Substitutions in a minibinder against a PadR family regulator

A phenylalanine on a loop was the most distinctive residue of this site, touched by all three helices of a 65-residue minibinder. It belonged to the target, a transcription regulator PadR N-terminal domain-containing protein from Gemmatimonadota. Every structure and change in binding described here was computed, and none was measured.

Target sequence: MLLVLSTLRERAKHGYQIALDIESESNGLFRFRHGTLYPILHRLESEGLIEGDWTREGDGRRKKEYRLTAKGRRHLSGETDRVEAIVMRFLHVIRGAGGAPA

Starting binder sequence: SPSLAAVVAGVARLGIEIIKQSTDMKLIYQNRNILVMLIQYVWEDNPDYADKIIKGVNDAVAAKQ

Co-folded model of the target and the binder:
């Protein structure tokens, strides 16, 4: 959920591109199996965090494009703050190995 | 600014490497606990894939025991 919202922060994307960008940005660590991404997108849509629109490609094909809603942007901001706090704890552990004071 | 996927993946990979190279069991367990929490938080709606990544972390810790 959070990685999907984060990859849509700057622009709308097709579902396939969401999966590719998450995999590329994570250097292969975070990959979606076939059929795993669509249930996540459906849930985020049902919760009003993203919305999907059909768009026309330059070759006339139609693909569903997803974007953050206003609710989705607020949710992402709050969740990003929590992730930042966890990452800061991790950095504190590796800098403070051996019990250094806070 | 780096994407969240890039940041979380970087932290996870660095954390696994620290576990592999460290002999400080306190650091190893503290690092493992934070990595597991981060992965579970980020992947809460894809638990099967989260479990694969978390297994990798726990396997690295088990190799120290």
């Amino acid at each position: 959920m959070l990685l999907v919202l984060s990859t849509l922060r700057e622009r709308a994307k097709h579902g396939y591109q969401i999966a590719l960008d998450i995999e590329s940005e994570s250097n292969g660590l975070f990959r979606f199996r076939h059929g795993t991404l669509y249930p996540i997108l459906h849930r985020l849509e049902s919760e009003g965090l993203i919305e999907g629109d059909w768009t026309r490609e330059g070759d006339g094909r139609r693909k569903k494009e997803y974007r953050l809603t206003a609710k989705g942007r607020r949710h992402l901001s709050g969740e990003t703050d929590r992730v930042e706090a966890i990452v800061m704890r991790f950095l504190h552990v590796i800098r403070g190995a051996g019990g250094a004071p806070a | 600014s780096p994407s969240l996927a890039a940041v979380v993946a970087g932290v996870a990979r660095l954390g696994i490497e620290i576990i592999k190279q460290s002999t400080d069991m306190k650091l190893i367990y503290q690092n493992r606990n934070i990595l597991v929490m981060l992965i579970q938080y980020v992947w809460e709606d894809n638990p099967d894939y989260a479990d694969k990544i978390i297994k990798g972390v726990n396997d690295a810790v088990a190799a120290k025991q």

That residue, target Phe30, lay between Leu29 and Arg31. The binder also covered the target's N-terminus and a helical face bearing Val83, Ile86, Phe90 and Val93. Each mutant was made from, and compared with, the reference: the best design up to that point.

1. W43L replaced a tryptophan in binder helix 2 that lay against target Leu3, Phe30 and Phe32. The mutant ranked better and became the reference. Leucine kept both phenylalanines and gave up Leu3. Elsewhere, binder Leu4 gained a backbone hydrogen bond to target Ser6, binder Met37 reached target Arg89, and binder Lys52 no longer sat near the like charge of target Arg33. The smaller side chain probably let the whole binder settle more comfortably.

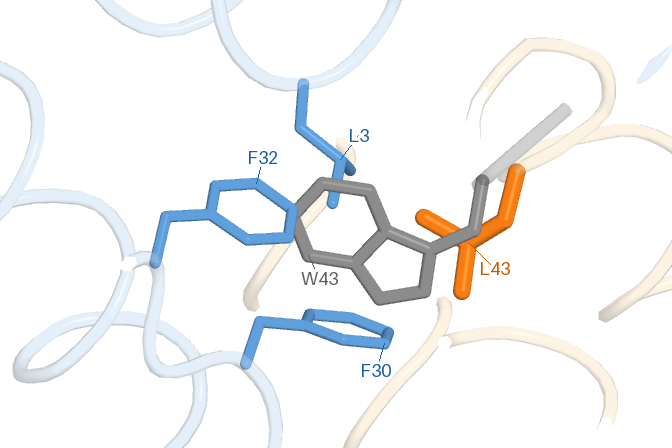
W43L beside target Leu3, Phe30 and Phe32, with the old side chain gray, the new one orange and target residues blue. In every panel, a dashed line is a polar contact in that particular model; some don't hold up in repeat predictions, and the text doesn't count them.

2. A6R lengthened an alanine in binder helix 1 that only grazed target Glu25. Predicted binding was essentially unchanged, and the reference stood. Arginine lay along Glu25 and formed a salt bridge, whose benefit may have been spent on desolvating and ordering a flexible side chain.

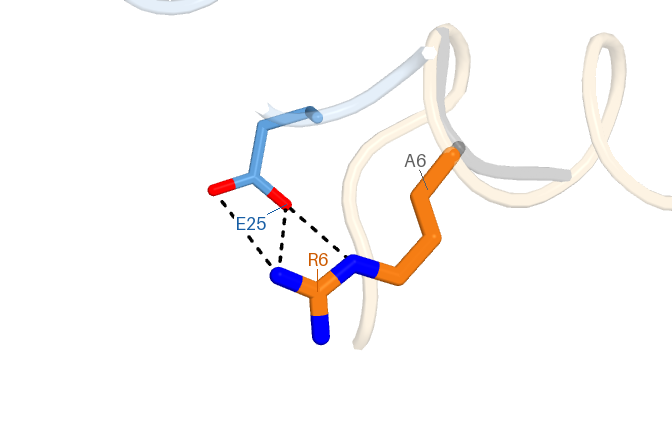
A6R next to target Glu25.

3. L14F put a ring in binder helix 1, where leucine rested on target Phe90. It ranked about level with the reference and was not kept. Phenylalanine held Phe90 and also reached target Ile94, suggesting that leucine already supplied most of the useful hydrophobic burial.

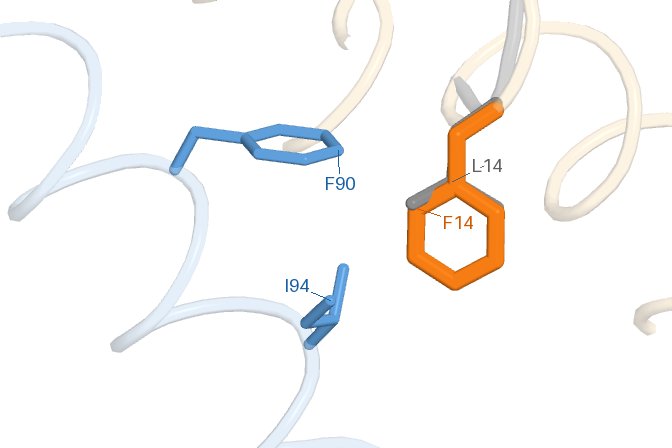
L14F with target Phe90 and Ile94.

4. A9K+L27E introduced two charges. Binder Ala9, in helix 1, had sat against target Ser26 and Leu29, and binder Leu27, in helix 2, against target Val93 and Ala97. The pair was predicted to weaken binding greatly and was dropped. No reliable complex emerged. Lysine may have crowded the target's loop, or glutamate may have suited its nonpolar neighbours poorly, but the effects could not be separated.

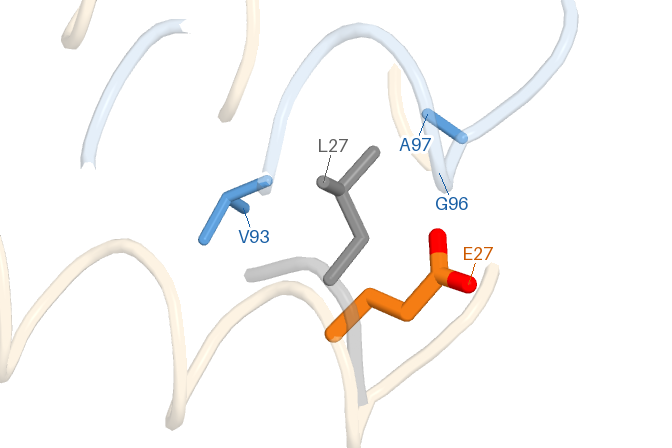
L27E laid onto the reference pose, near target Val93, Gly96 and Ala97.

5. L4Y enlarged a leucine in binder helix 1 that touched target Leu2, Ser6 and Val83. The mutant was expected to be a weaker binder, so leucine stayed. Tyrosine kept Ser6 but turned toward target Arg9 and Thr80, hydrogen bonding to the latter, while binder Ser1 lost its hydrogen bond to Arg9. The rigid ring perhaps disturbed the binder's N-terminus more than its new bond could repay.

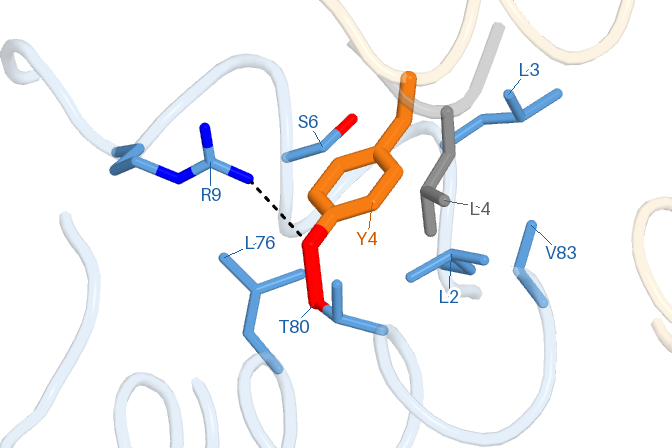
L4Y among target Leu2, Ser6, Arg9, Thr80 and Val83.

6. V7A trimmed a valine in binder helix 1 that made only glancing contact with target Val87. It ranked worse and was set aside. The binder could not be placed with confidence, and so faint an original contact did not explain the result.

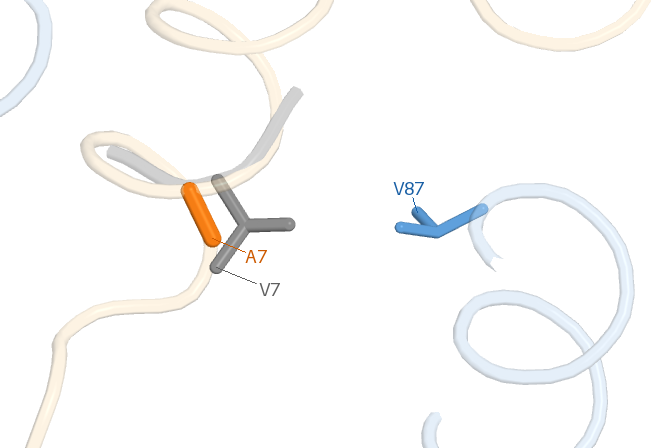
V7A near target Val87.

7. A5S+A9L enlarged two alanines in binder helix 1. Ala5 had brushed target Leu3, Ile22, Glu25, Ser26 and Phe30, while Ala9 rested on target Ser26 and Leu29. Predicted to bind far worse, the mutant was discarded. Its placement was uncertain. Both mutants that enlarged Ala9 fared badly, which suggested limited room there, although each carried a second substitution that could have been responsible.

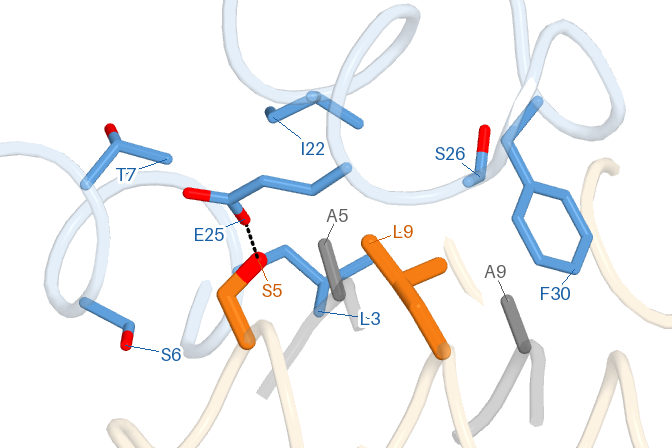
A5S+A9L with target Leu3, Ile22, Glu25, Ser26 and Phe30.

8. M37E placed an acid in binder helix 2, where methionine lay against target Ile86 and Arg89. This was predicted to strengthen binding greatly, and the mutant became the reference. Glutamate retained the Ile86 contact and formed a salt bridge with Arg89. It apparently suited the border of the hydrophobic face, offering methylenes to the isoleucine and a complementary charge to the arginine.

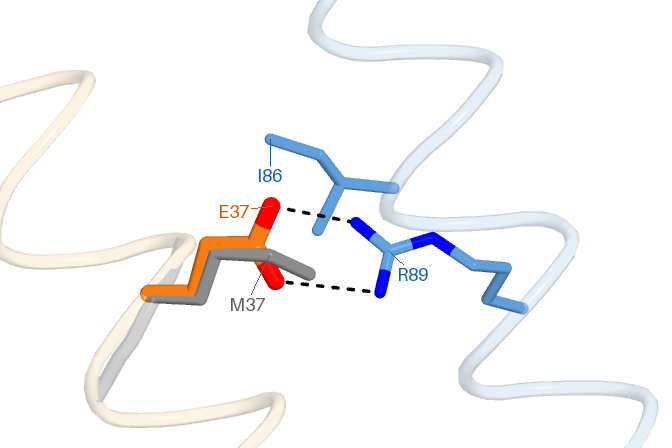
M37E beside target Ile86 and Arg89.

9. V7T swapped a methyl for a hydroxyl on the binder helix 1 valine that skimmed target Val87. The ranking hardly moved, and valine was retained. Threonine made no persistent target contact. Since it was tolerated where alanine had not been, a branched shape may have mattered, perhaps for packing within the binder.

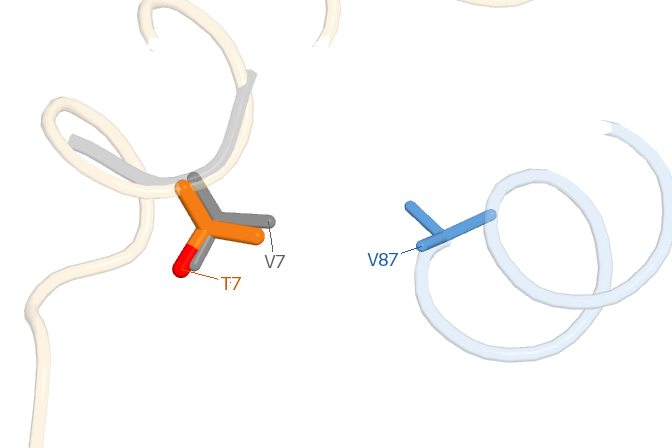
V7T near target Val87.

10. S3G removed the side chain of a serine in the binder's N-terminal loop that hydrogen bonded to target Glu25. The mutant was predicted to bind about as well and was not adopted. Glycine only brushed target Ser6 and Glu25. Binder Ala6 now met Glu25, while binder Tyr41 and Tyr49 lost packing against target Leu2 and Leu29, respectively. The serine's hydrogen bond seemed dispensable.

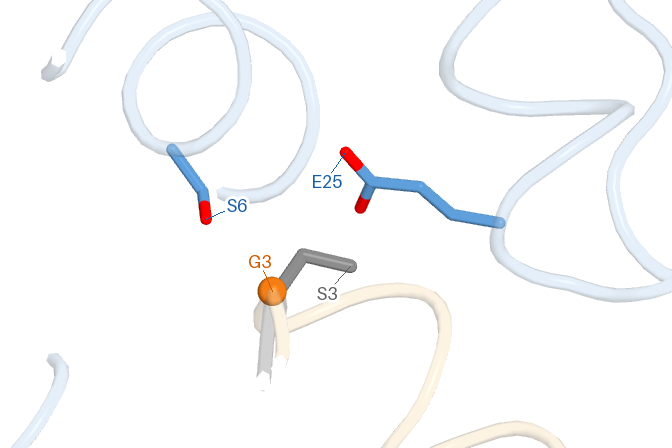
S3G with target Ser6 and Glu25.

11. D45W replaced an aspartate in the loop after binder helix 2. It had touched target Met1 and Arg43, hydrogen bonding to the former's backbone and forming a salt bridge with the latter. The mutant ranked far worse, leaving the reference in place. Tryptophan spread across target Met1, Arg43, Leu44 and Glu47 but made neither polar interaction. Broader contact was probably a poor exchange for a carboxylate on this charged patch.

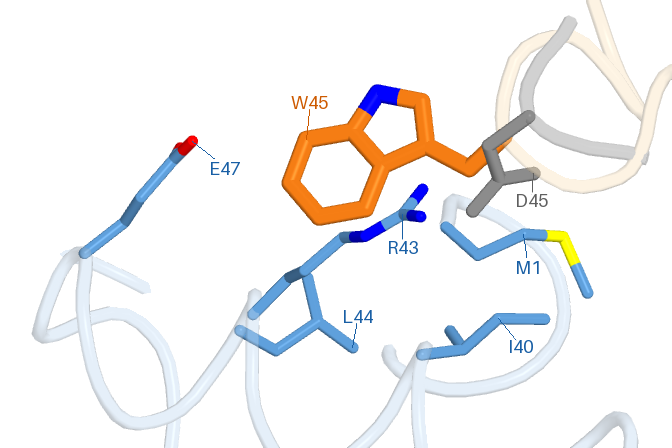
D45W among target Met1, Ile40, Arg43, Leu44 and Glu47.

12. Y49L changed a tyrosine in binder helix 3 that leaned on target Leu29 and Phe30 and hydrogen bonded to the backbone of Leu29 and Arg31. Expected to be a stronger binder, the mutant became the reference. Leucine touched only Phe30, and binder Tyr41 lost target Leu2, but binder Ala5 and Ala9 both closed onto Phe30. A snugger fit around that ring plausibly outweighed the lost hydrogen bonds.

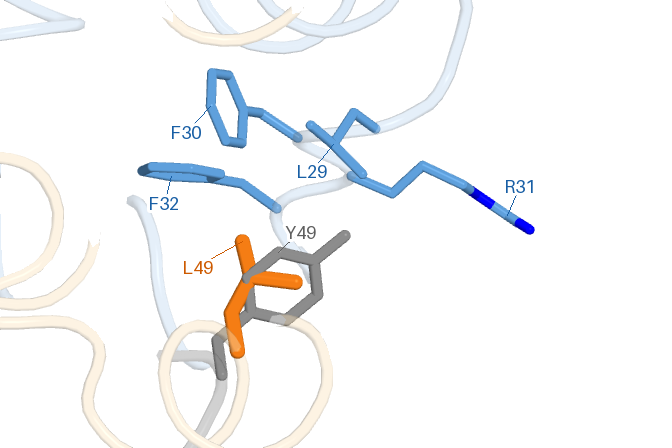
Y49L beside target Leu29, Phe30, Arg31 and Phe32.

13. D45A shortened the binder's loop aspartate, which by then contacted target Met1 and Ile40 and still paired with Arg43. Predicted binding was far weaker, and aspartate stayed. No trustworthy pose was obtained. With both a small and a large neutral replacement faring badly, loss of the carboxylate was the likeliest common cause.

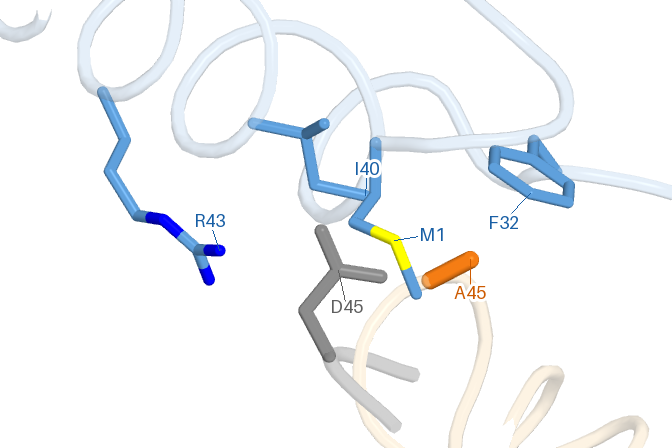
D45A laid onto the reference pose, near target Met1, Phe32, Ile40 and Arg43.

14. A5R put a long, charged side chain in binder helix 1, where alanine sat against target Phe30. It ranked far worse and was dropped. Arginine reached target Leu3, Thr7, Ile22 and Glu25 and hydrogen bonded to Ser6. However, binder positions 5 and 9 both lost Phe30, and binder Ser3 lost its packing against Glu25. The added bulk probably wedged the helix away from the target's loop.

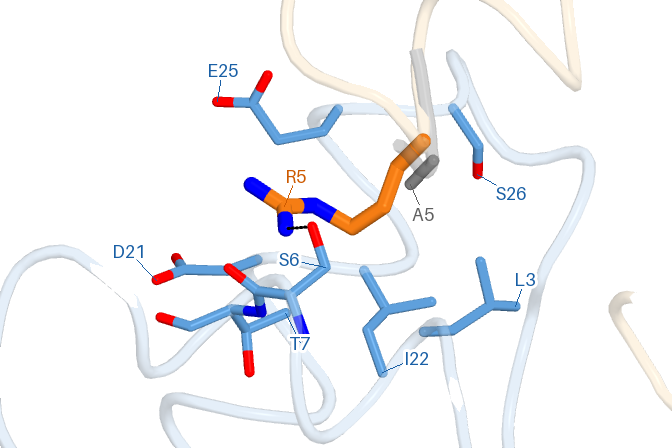
A5R among target Leu3, Ser6, Thr7, Ile22 and Glu25.

15. A12I+N31V altered two lightly engaged binder residues: Ala12 in helix 1, near target Leu29, and Asn31 in helix 2, near target Phe90, Val93 and Ile94. The pair was predicted to bind better and became the reference. Ile12 settled against target Leu29 and Phe30, although binder Ala5 lost Phe30, while Val31 merely skimmed the same neighbours as asparagine. Fuller cover of the loop could have helped, as could removing an amide from nonpolar surroundings, but neither substitution was tested alone.

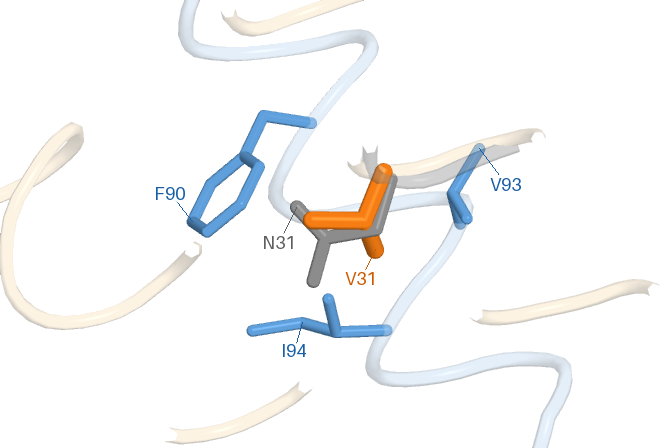
N31V with target Phe90, Val93 and Ile94.

16. I34Y replaced an isoleucine in binder helix 2 that rested on target Phe90 and Val93. The substitution was predicted to weaken binding and was not kept. Tyrosine held both contacts and added target Arg89, and binder Val31 met Phe90, but binder Glu37 lost target Ile86. The ring may have crowded that glutamate, one helical turn away.

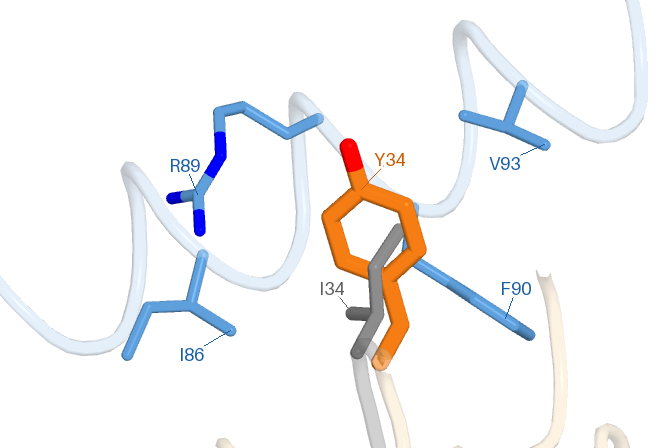
I34Y beside target Ile86, Arg89, Phe90 and Val93.

17. L4V+L27K changed two binder leucines: Leu4 in helix 1, against target Leu2, Ser6 and Val83, and Leu27 in helix 2, against target Val93 and Ala97. The mutant ranked about the same, so the reference stood. Val4 lost Val83 but made a backbone hydrogen bond to Ser6, Lys27 only grazed the target, and binder Ala5 regained target Phe30. Neither leucine appeared essential, though opposing effects could have cancelled.

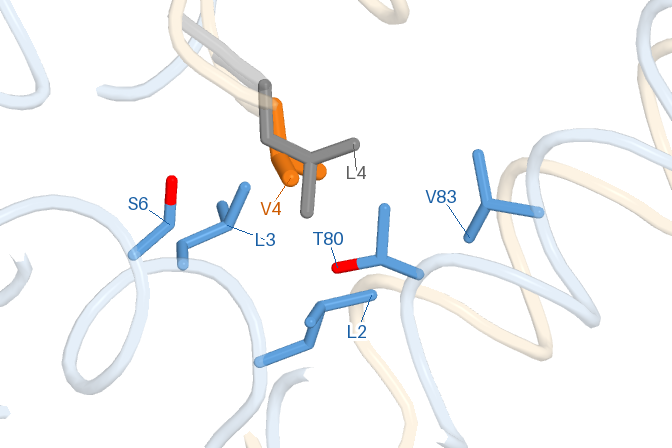
L4V among target Leu2, Leu3, Ser6, Thr80 and Val83.

18. L4K put a charge at the same helix 1 position, where leucine touched target Leu2, Ser6 and Val83. Predicted binding scarcely changed, and leucine was retained. Lysine lay along target Ser6 and Thr80 and formed a salt bridge with Glu84, while binder Glu44 paired with target Arg43. The ion pairs seemingly just offset the lost hydrophobic contacts.

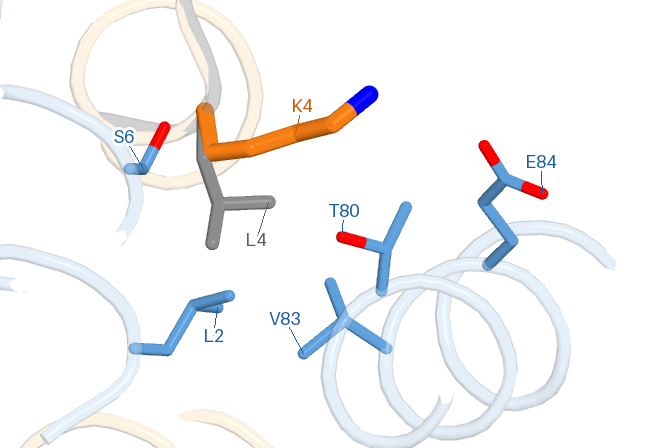
L4K with target Leu2, Ser6, Thr80, Val83 and Glu84.

19. L14V+Y41E altered binder Leu14, in helix 1 against target Phe90, and binder Tyr41, in helix 2. The tyrosine had hydrogen bonded to target Glu79 and covered Arg82, Val83 and Ile86. The pair ranked level with the reference and was not carried forward. Val14 kept Phe90, while Glu41 kept Ile86 and formed a salt bridge with Arg82, close to the like charge of Glu79. Attraction and repulsion may have balanced, although the second substitution and packing shifts elsewhere clouded that reading.

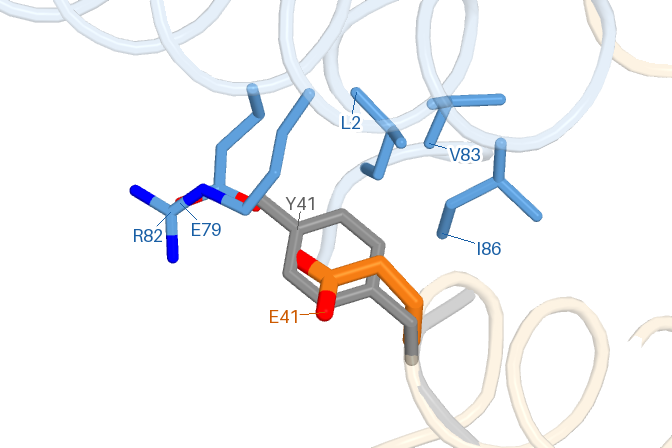
Y41E among target Leu2, Glu79, Arg82, Val83 and Ile86.

The best design overall was mutant 15, which carried A12I+N31V+M37E+W43L+Y49L. It ranked far better than the starting binder, and its interface was predicted with confidence.

Final binder sequence: SPSLAAVVAGVIRLGIEIIKQSTDMKLIYQVRNILVELIQYVLEDNPDLADKIIKGVNDAVAAKQ

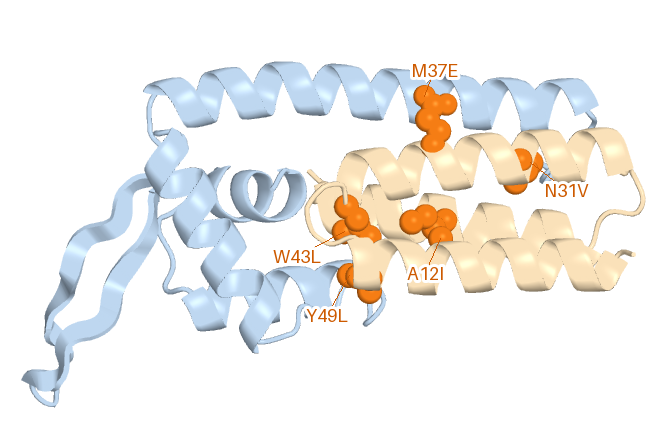
The final complex, with the target pale blue, the binder pale orange and side chains that differ from the start as orange spheres.

Around target Leu29, Phe30 and Phe32, the predictions favored a close aliphatic fit. Leucine was preferred to the original aromatics at binder positions 43 and 49, with Val8, Ile12 and Ile53 completing the cluster, although Ile12 was supported only jointly with Val31. Alanine was favored at binder position 5 and, less certainly, at 9. Across the target's Phe90 face, binder Val11, Leu14, Ile34, Leu35 and Leu38 supplied hydrophobic cover, and aromatic rings at 14 or 34 brought no predicted gain.

The predictions also favored two binder acids: Glu37 opposite target Arg89, and Asp45 near target Met1 and Arg43. In the final model, Asp45 showed the hydrogen bond to Met1 but not the salt bridge to Arg43. New salt bridges from binder positions 4, 6 and 41 came with no advantage. The binder changes to avoid were neutral replacements for Asp45, arginine at 5, alanine at 7, tyrosine at 4 or 34, and probably any large side chain at 9.